# Substitutions in a minibinder against a MarR family regulator

The target was a DNA-binding MarR family transcriptional regulator from Bacteroidota.

Target sequence: MNKTEQKFYEVFTDLQCFILANMNRGDINGVTATHYNMIEYIYRHDHCIVKQIAQAFNISPPAVSKQLKFLIAHDLVEQQQSATDRRIFNLSVTEKGRFIIDNSENFREAVAKEAAKSLTEEDLNKLTELLNKVLMACSTPTC

Starting binder sequence: SKKEKKKALVILLIIVDLFGEFQIEFMKERVDELRKQGEHEKADQLQDDFNTYKLKLKIFMEEIFMEIKELDN

The two are predicted to dock like this:
């Protein structure tokens, strides 16, 4: 392997390890499938309350409140006091929470806009060209 | 510099997104395959692992995006 190939191999390998390590660091350590499912439920049922979640998940209201504490602490869900009953809080997904569960065009447009703001036109054109070379070389994909 | 750091974070975000999308589609296909085979207990476990993975990935991606935005200020 020549020096250029060796350098690319080392950087590529180190980058993969970096990404995996960051996905598994300590402040993400408490994440569970229940957290994901609850964010998704609240997203579909905007302004829902703890009682509705407890019924949907077949768990106690205190167990729901424990899960919500984590989600609120990470700014994934927010609560708003009910106008009709001040002891009731309506639940909504935050902008951050929507980002996490939404795989739509809106995210990719945001990334493209940020790339255009952060990279020079020359660098962005080079990145686009490299990505397009993959597509052109693999135009008859088995996928 | 701030400009070079922002450029690096944007490139990282693109790479993480591509890395995650391939893993997400692979896991989704594996769950569907297990369901078709009647392996519902295995499919449920893989679905839980998949949902945990998605949340971890998206949290990391959001953190990168927010750091980019902070560099604009």
């Amino acid at each position: 392997m020549n020096k250029t190939e060796q350098k690319f191999y080392e950087v590529f390998t180190d980058l993969q390890c970096f990404i995996l390590a960051n996905m598994n660091r300590g402040d993400i350590n408490g994440v569970t499938a229940t957290h994901y499912n609850m964010i998704e439920y609240i997203y579909r049922h905007d302004h829902c309350i703890v009682k509705q979640i407890a019924q949907a998940f077949n768990i106690s209201p205190p167990a729901v409140s424990k899960q919500l504490k984590f989600l609120i602490a990470h700014d994934l869900v927010e609560q708003q006091q009910s106008a009709t009953d001040r002891r009731i809080f309506n639940l909504s997904v935050t902008e951050k929470g929507r980002f996490i569960i939404d795989n739509s065009e809106n995210f990719r447009e945001a990334v493209a806009k940020e790339a255009a703001k952060s990279l020079t036109e020359e660098d962005l054109n080079k990145l686009t060209e490299l990505l397009n070379k993959v597509l052109m070389a693999c135009s008859t994909p088995t996928c | 510099s701030k400009k070079e750091k922002k450029k690096a974070l944007v490139i990282l975000l693109i790479i993480v997104d591509l890395f995650g999308e391939f893993q997400i589609e692979f896991m989704k296909e594996r769950v569907d395959e297990l369901r078709k085979q009647g392996e519902h207990e295995k499919a449920d476990q893989l679905q839980d692992d998949f949902n945990t993975y998605k949340l971890k990935l998206k949290i990391f991606m959001e953190e990168i995006f927010m750091e980019i935005k902070e560099l604009d200020n």

Nothing was measured in the lab, and every structure and outcome was a computational prediction.

## Trial 1: tyrosine 53 to glutamate

Glutamate at binder position 53 was predicted to improve binding. This helix 2 residue lay against target Met23 before and after, so its own contacts did not explain the gain. Next to it, binder Thr52 picked up target Thr32. The variant became the working design.

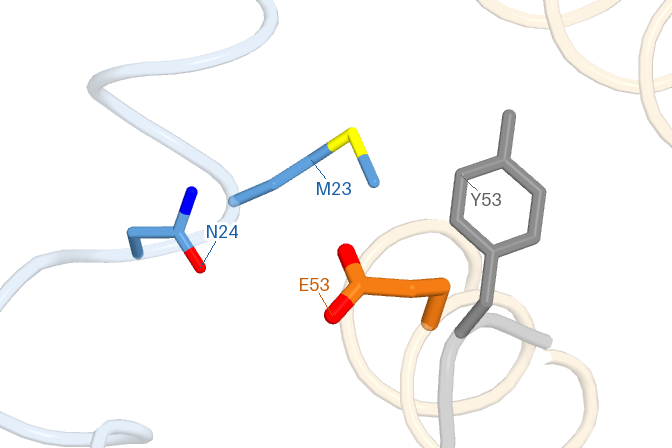
Tyrosine 53 to glutamate, with the old side chain gray, the new one orange, and target Met23 and Asn24 blue. In every panel, a dashed line is a polar contact in that particular model; the text counts only contacts that most of the models share.

## Trial 2: lysine 58 to glycine

With glycine at 58, the design was predicted to bind worse. Lysine had rested on target Ile100, which glycine hardly reached. Lost packing and glycine's poor helix propensity may both have mattered. Lysine stayed.

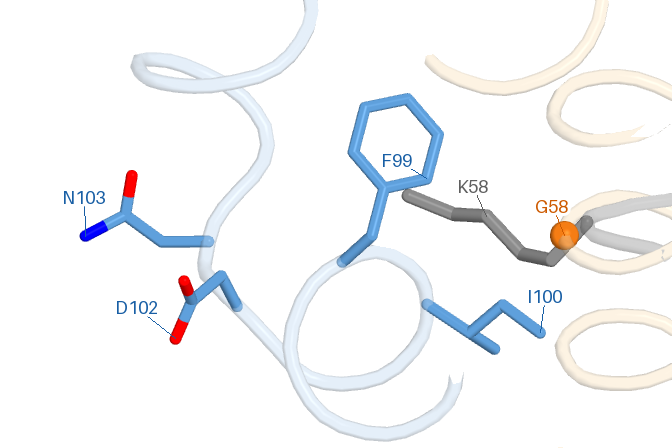
Lysine 58 to glycine, near target Phe99, Ile100 and Asn103.

## Trial 3: isoleucine 11 to methionine

Methionine at 11 was predicted to be severely damaging and was dropped. The helix 1 isoleucine had only grazed target Leu119, yet the variant could not be placed reliably on the target. The contacts did not explain so large an effect.

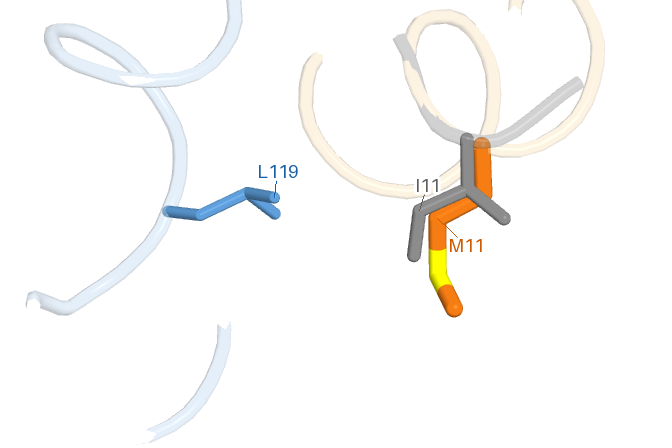
Isoleucine 11 to methionine, overlaid on the earlier pose beside target Leu119.

## Trial 4: leucine 12 to phenylalanine, lysine 58 to alanine, glutamate 62 to methionine

Together these substitutions were predicted to impair binding greatly, and none was kept. The original residues had touched target Phe18, Ile100 and Lys96, respectively. No dependable model of the complex emerged, and no single substitution could be blamed.

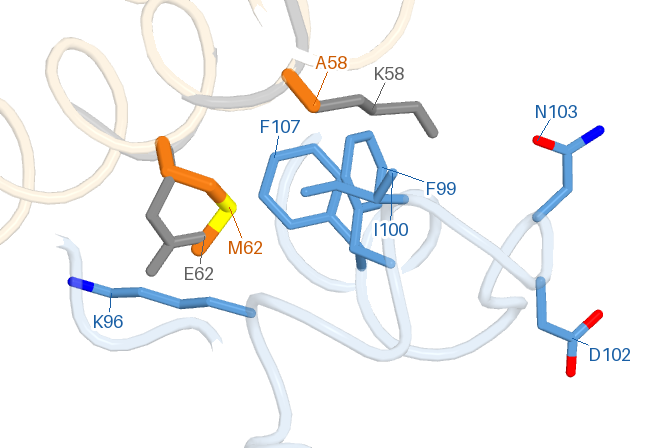
Lysine 58 to alanine and glutamate 62 to methionine, near target Lys96, Phe99 and Ile100.

## Trial 5: leucine 18 to valine, lysine 58 to asparagine, glutamate 62 to methionine

This variant was predicted to bind worse and was set aside. Binder Asn58 hydrogen-bonded to the backbone of target Ile100, and Met62 added target Phe99. Against those gains, position 18 lost its faint contact with target Leu131, and binder Leu55 lost target Ile39.

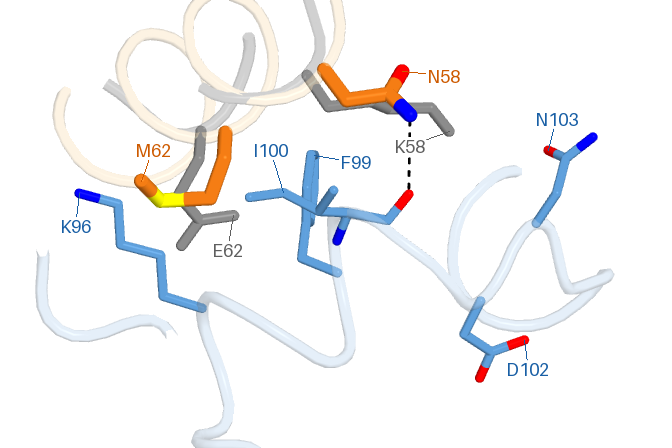
Lysine 58 to asparagine and glutamate 62 to methionine, near target Lys96, Phe99 and Ile100.

## Trial 6: leucine 55 to phenylalanine, lysine 58 to methionine, glutamate 62 to phenylalanine

The combination was predicted to be damaging and was not kept. Each new side chain reached more of the target: Phe55 added Leu76, Met58 added Phe99 and Asn103, and Phe62 added Phe99. Binder Phe19 and Thr52 lost contacts, however, suggesting that the extra bulk disturbed the fit elsewhere.

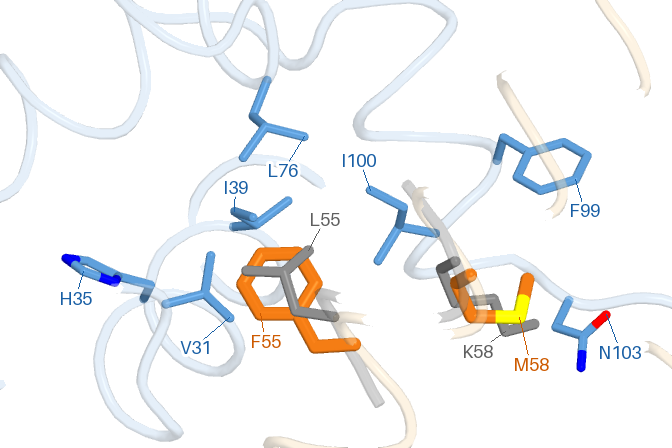
Leucine 55 to phenylalanine and lysine 58 to methionine, near target Leu76, Phe99 and Ile100.

## Trial 7: phenylalanine 60 to tyrosine

Tyrosine at 60 was predicted to impair binding. Phenylalanine had leaned on target Asn22, while tyrosine also met Ile19 and Met23. The broader contact did not account for the loss, and phenylalanine stayed.

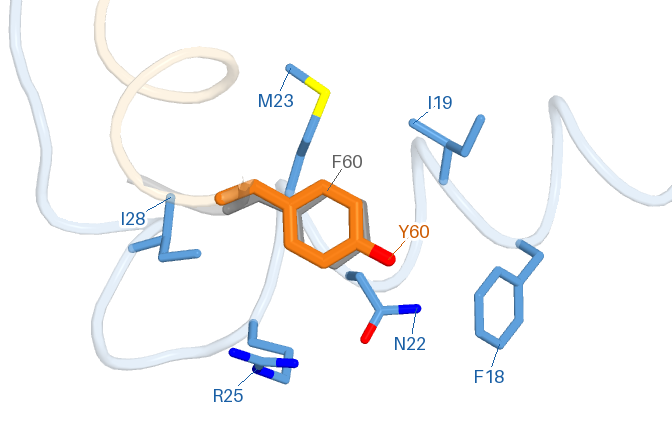
Phenylalanine 60 to tyrosine, beside target Ile19, Asn22 and Met23.

## Trial 8: glutamate 21 to serine, lysine 58 to glycine, glutamate 62 to tyrosine

These substitutions were predicted to be advantageous, and all three entered the working design. Binder Tyr62 kept target Lys96 and added Phe99, an aromatic partner for its ring. Ser21 gave up a salt bridge to target Arg108, and Gly58 lost most of the contact with target Ile100. Glycine alone had been unfavorable, so Tyr62 was a plausible source of the gain, though this trial did not isolate it.

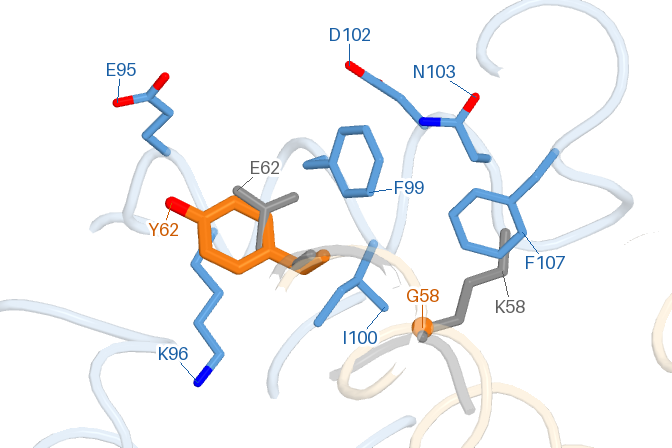
Lysine 58 to glycine and glutamate 62 to tyrosine, near target Lys96, Phe99 and Ile100.

## Trial 9: lysine 6 to arginine, aspartate 48 to glutamine, asparagine 51 to aspartate

This set was predicted to be tolerated, without benefit, and was not carried forward. Position 6 still touched target Ser118, 48 still touched target Ala33, and 51 kept its hydrogen bond to target Asn37. These sites appeared to accept alternative polar side chains.

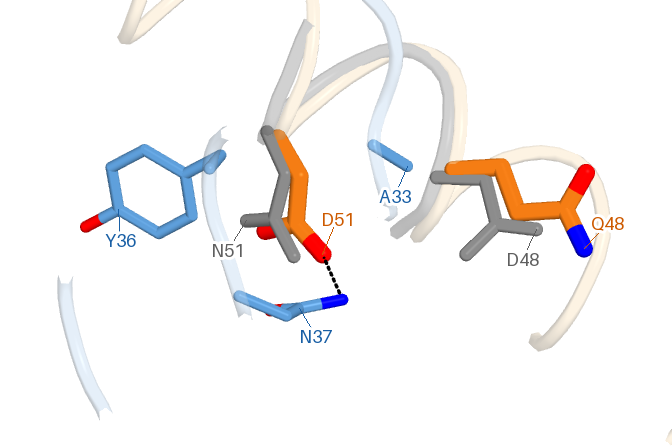
Asparagine 51 to aspartate and aspartate 48 to glutamine, beside target Ala33, Tyr36 and Asn37.

## Trial 10: phenylalanine 50 to leucine

The leucine variant was predicted to bind better and became the working design. Neither side chain had a lasting contact with the target, so the effect was probably indirect. Further along helix 2, binder Met61 gained packing against target Phe99, while binder Lys54 lost a hydrogen bond to target Tyr36.

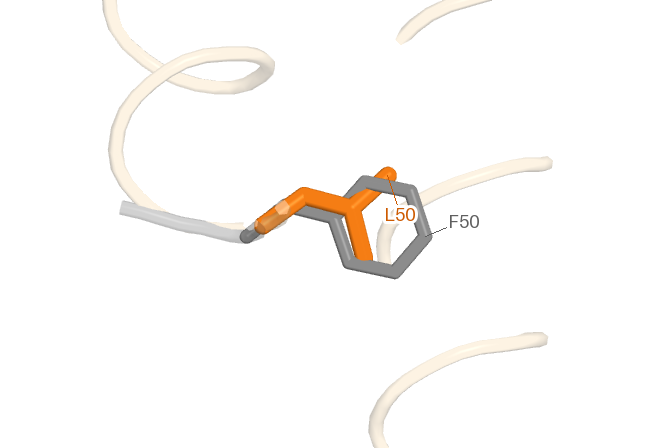
Phenylalanine 50 to leucine, with no target residue close enough to be drawn.

## Trial 11: phenylalanine 60 to tyrosine

In this background, tyrosine at 60 was predicted to be neutral, and it was not adopted. Both rings lay against target Asn22 and Met23. The contrast with trial 7 suggested that the hydroxyl's cost depended on the rest of the binder.

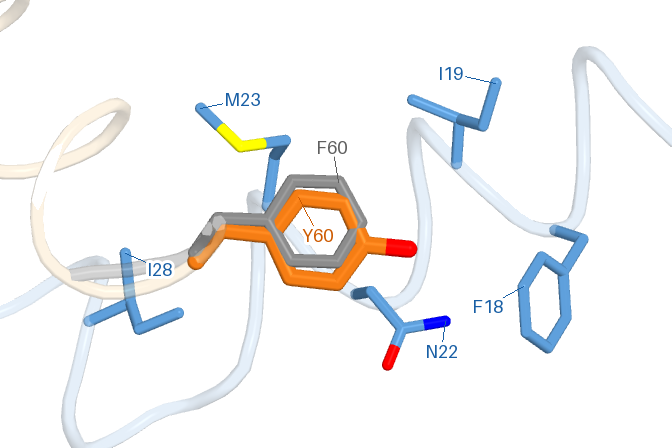
Phenylalanine 60 to tyrosine, near target Asn22, Met23 and Ile28.

## Trial 12: leucine 55 to methionine

Methionine at 55 was predicted to impair binding. Leucine had filled a largely hydrophobic pocket formed by target Val31, His35, Tyr36, Ile39 and Ile100, and methionine kept all but Ile100. The branched leucine probably fitted the pocket more closely, and it stayed.

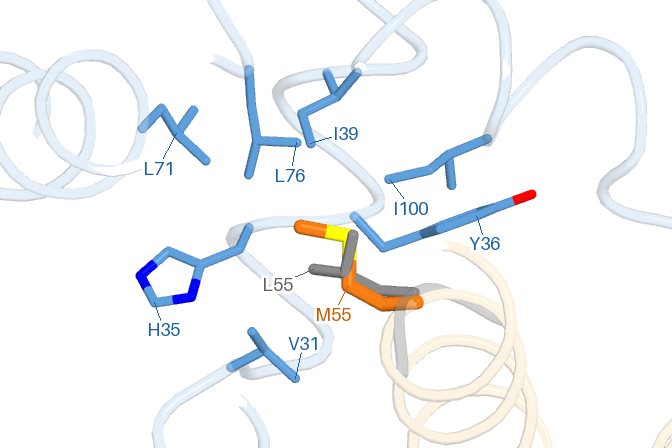
Leucine 55 to methionine, among target Val31, His35, Tyr36, Ile39 and Ile100.

## Trial 13: glutamate 25 to aspartate

Aspartate at 25 was predicted to leave binding about the same. The shorter helix 1 side chain lost the salt bridge to target Arg108, implying that this pairing contributed little. The working design kept glutamate.

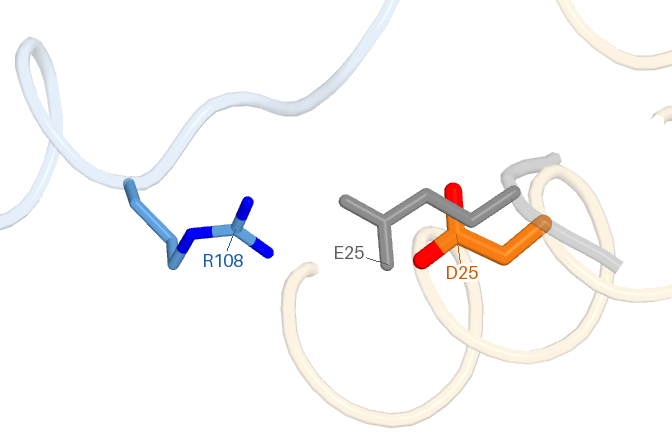
Glutamate 25 to aspartate, near target Arg108.

## Trial 14: aspartate 17 to leucine, phenylalanine 60 to leucine, isoleucine 68 to serine

This variant was predicted to bind far worse and was dropped. Binder Leu17 kept aspartate's packing partners but could not make its hydrogen bond to the backbone of target Phe107. Leu60 scarcely reached target Asn22 and Met23, and Ser68 traded packing against target Glu114 for a hydrogen bond. Any of these changes could have contributed.

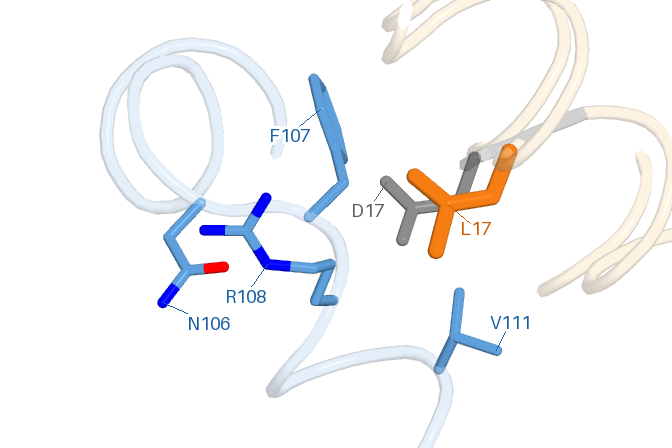
Aspartate 17 to leucine, beside target Phe107, Arg108 and Val111.

## Trial 15: aspartate 17 to histidine, leucine 55 to glutamate, methionine 61 to leucine

The three were predicted to be highly damaging and were discarded. No trustworthy binding pose remained. Charge in the hydrophobic pocket around binder position 55 was a likely cause, but Asp17 and Met61 had both engaged target Phe107, and their replacement may also have counted.

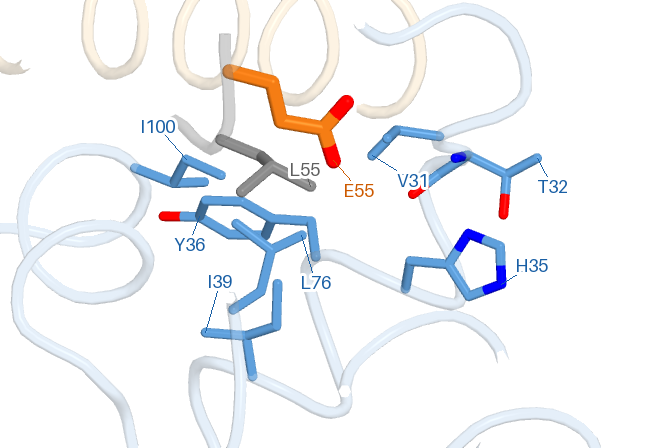
Leucine 55 to glutamate, among target Val31, His35, Tyr36, Ile39 and Ile100.

## Trial 16: threonine 52 to serine, tyrosine 62 to methionine, glutamate 63 to glutamine

These substitutions were predicted to impair binding sharply, and none was retained. Binder Ser52 lost target Val31 and the hydrogen bond to the backbone of target Ala33. Gln63 reduced the salt bridge with target Arg25 to a hydrogen bond. Met62 added target Ile100, but binder Met61 came away from target Phe99.

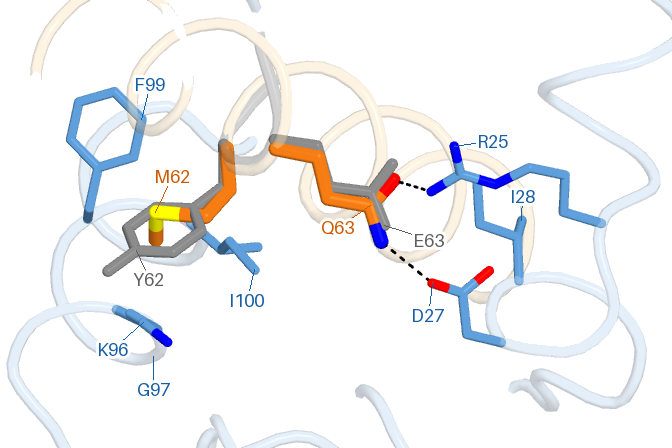
Tyrosine 62 to methionine and glutamate 63 to glutamine, near target Arg25, Lys96 and Phe99.

## Trial 17: leucine 55 to glutamine

Glutamine at 55 was predicted to be severely damaging on its own, so leucine stayed. Where leucine had anchored in the target's pocket, the variant had no reliable placement. Burying a polar amide there was probably costly, consistent with the glutamate-containing variant of trial 15.

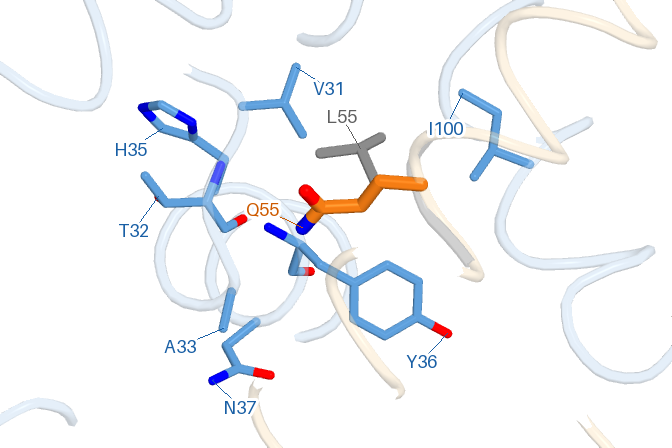
Leucine 55 to glutamine, overlaid on the earlier pose among target Val31, His35, Tyr36 and Ile100.

## Trial 18: tyrosine 62 to valine, glutamate 63 to methionine, isoleucine 68 to tryptophan

With these substitutions the design was predicted to bind much worse, and they were dropped. Binder Met63 touched target Arg25 without a salt bridge, and Trp68 lay on target Phe18 instead of Glu114. Val62 added target Ile100, while binder Met61 again lost target Phe99. The individual costs could not be separated.

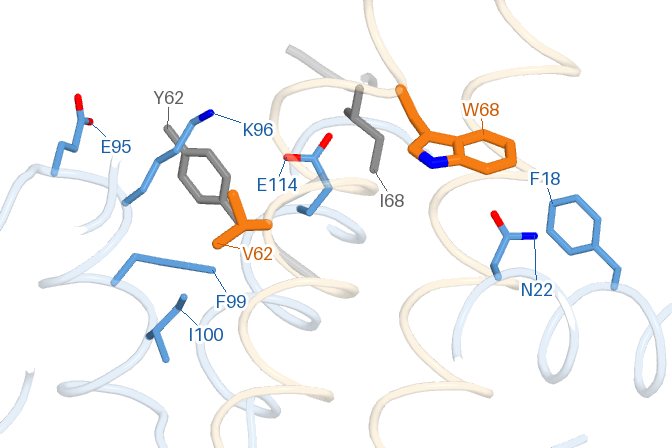
Tyrosine 62 to valine and isoleucine 68 to tryptophan, with target Phe18, Lys96, Phe99 and Glu114.

## Trial 19: tyrosine 62 to isoleucine

Isoleucine at 62 was predicted to be damaging, and tyrosine stayed. Isoleucine kept target Lys96 and Phe99 and added Ile100, but binder Ile59 lost target Lys96 and binder Met61 lost target Phe99. The same losses had accompanied methionine and valine in trials 16 and 18, suggesting that tyrosine helped seat its neighbors.

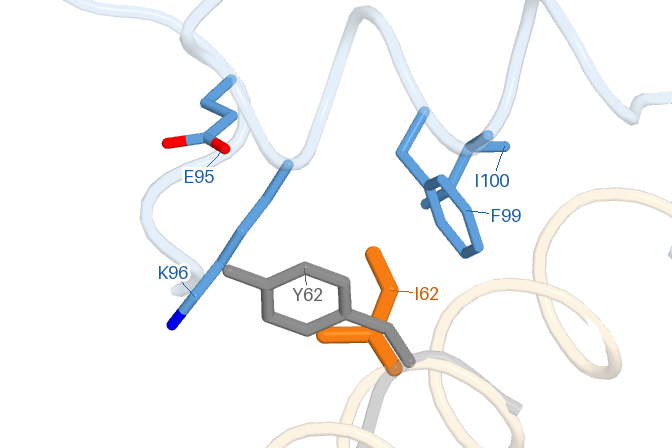
Tyrosine 62 to isoleucine, beside target Glu95, Lys96, Phe99 and Ile100.

## The final design and the target's preferences

The best design was that of trial 10, predicted to bind far better than the start. It carried glutamate 21 to serine, phenylalanine 50 to leucine, tyrosine 53 to glutamate, lysine 58 to glycine and glutamate 62 to tyrosine.

Final binder sequence: SKKEKKKALVILLIIVDLFGSFQIEFMKERVDELRKQGEHEKADQLQDDLNTEKLKLGIFMYEIFMEIKELDN

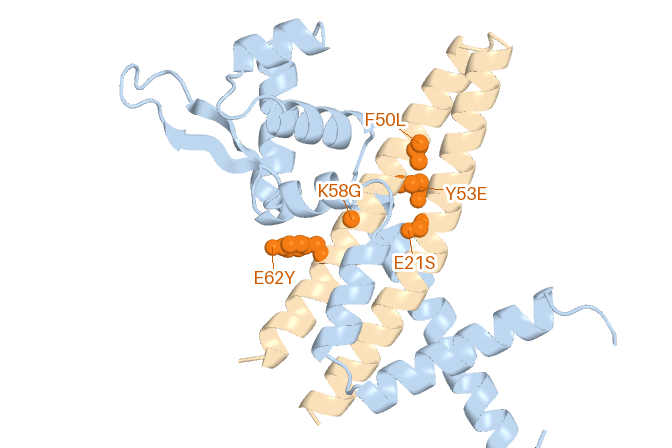
The final complex, with the target pale blue, the binder pale orange and side chains differing from the start as orange spheres.

The predictions most clearly favored leucine at binder position 55, in the pocket of target Val31, His35, Tyr36, Ile39 and Ile100, and tyrosine at 62, against target Lys96 and Phe99. They also preferred Leu50 and Glu53 in the binder, for less evident reasons.

Combined substitutions gave weaker support for keeping binder Asp17 and Thr52, which hydrogen-bonded to the target backbone, Glu63 opposite target Arg25, Met61 against target Phe99 and Phe107, and an aromatic ring at 60. Binder positions 6, 25, 48 and 51 accepted the polar alternatives tried.

The predictions disfavored polar side chains or methionine at 55, aliphatic replacements for Tyr62, methionine at 11, and glycine at 58 as a lone substitution. Fit appeared to matter more than reach, since several side chains that touched more of the target belonged to designs predicted to bind worse.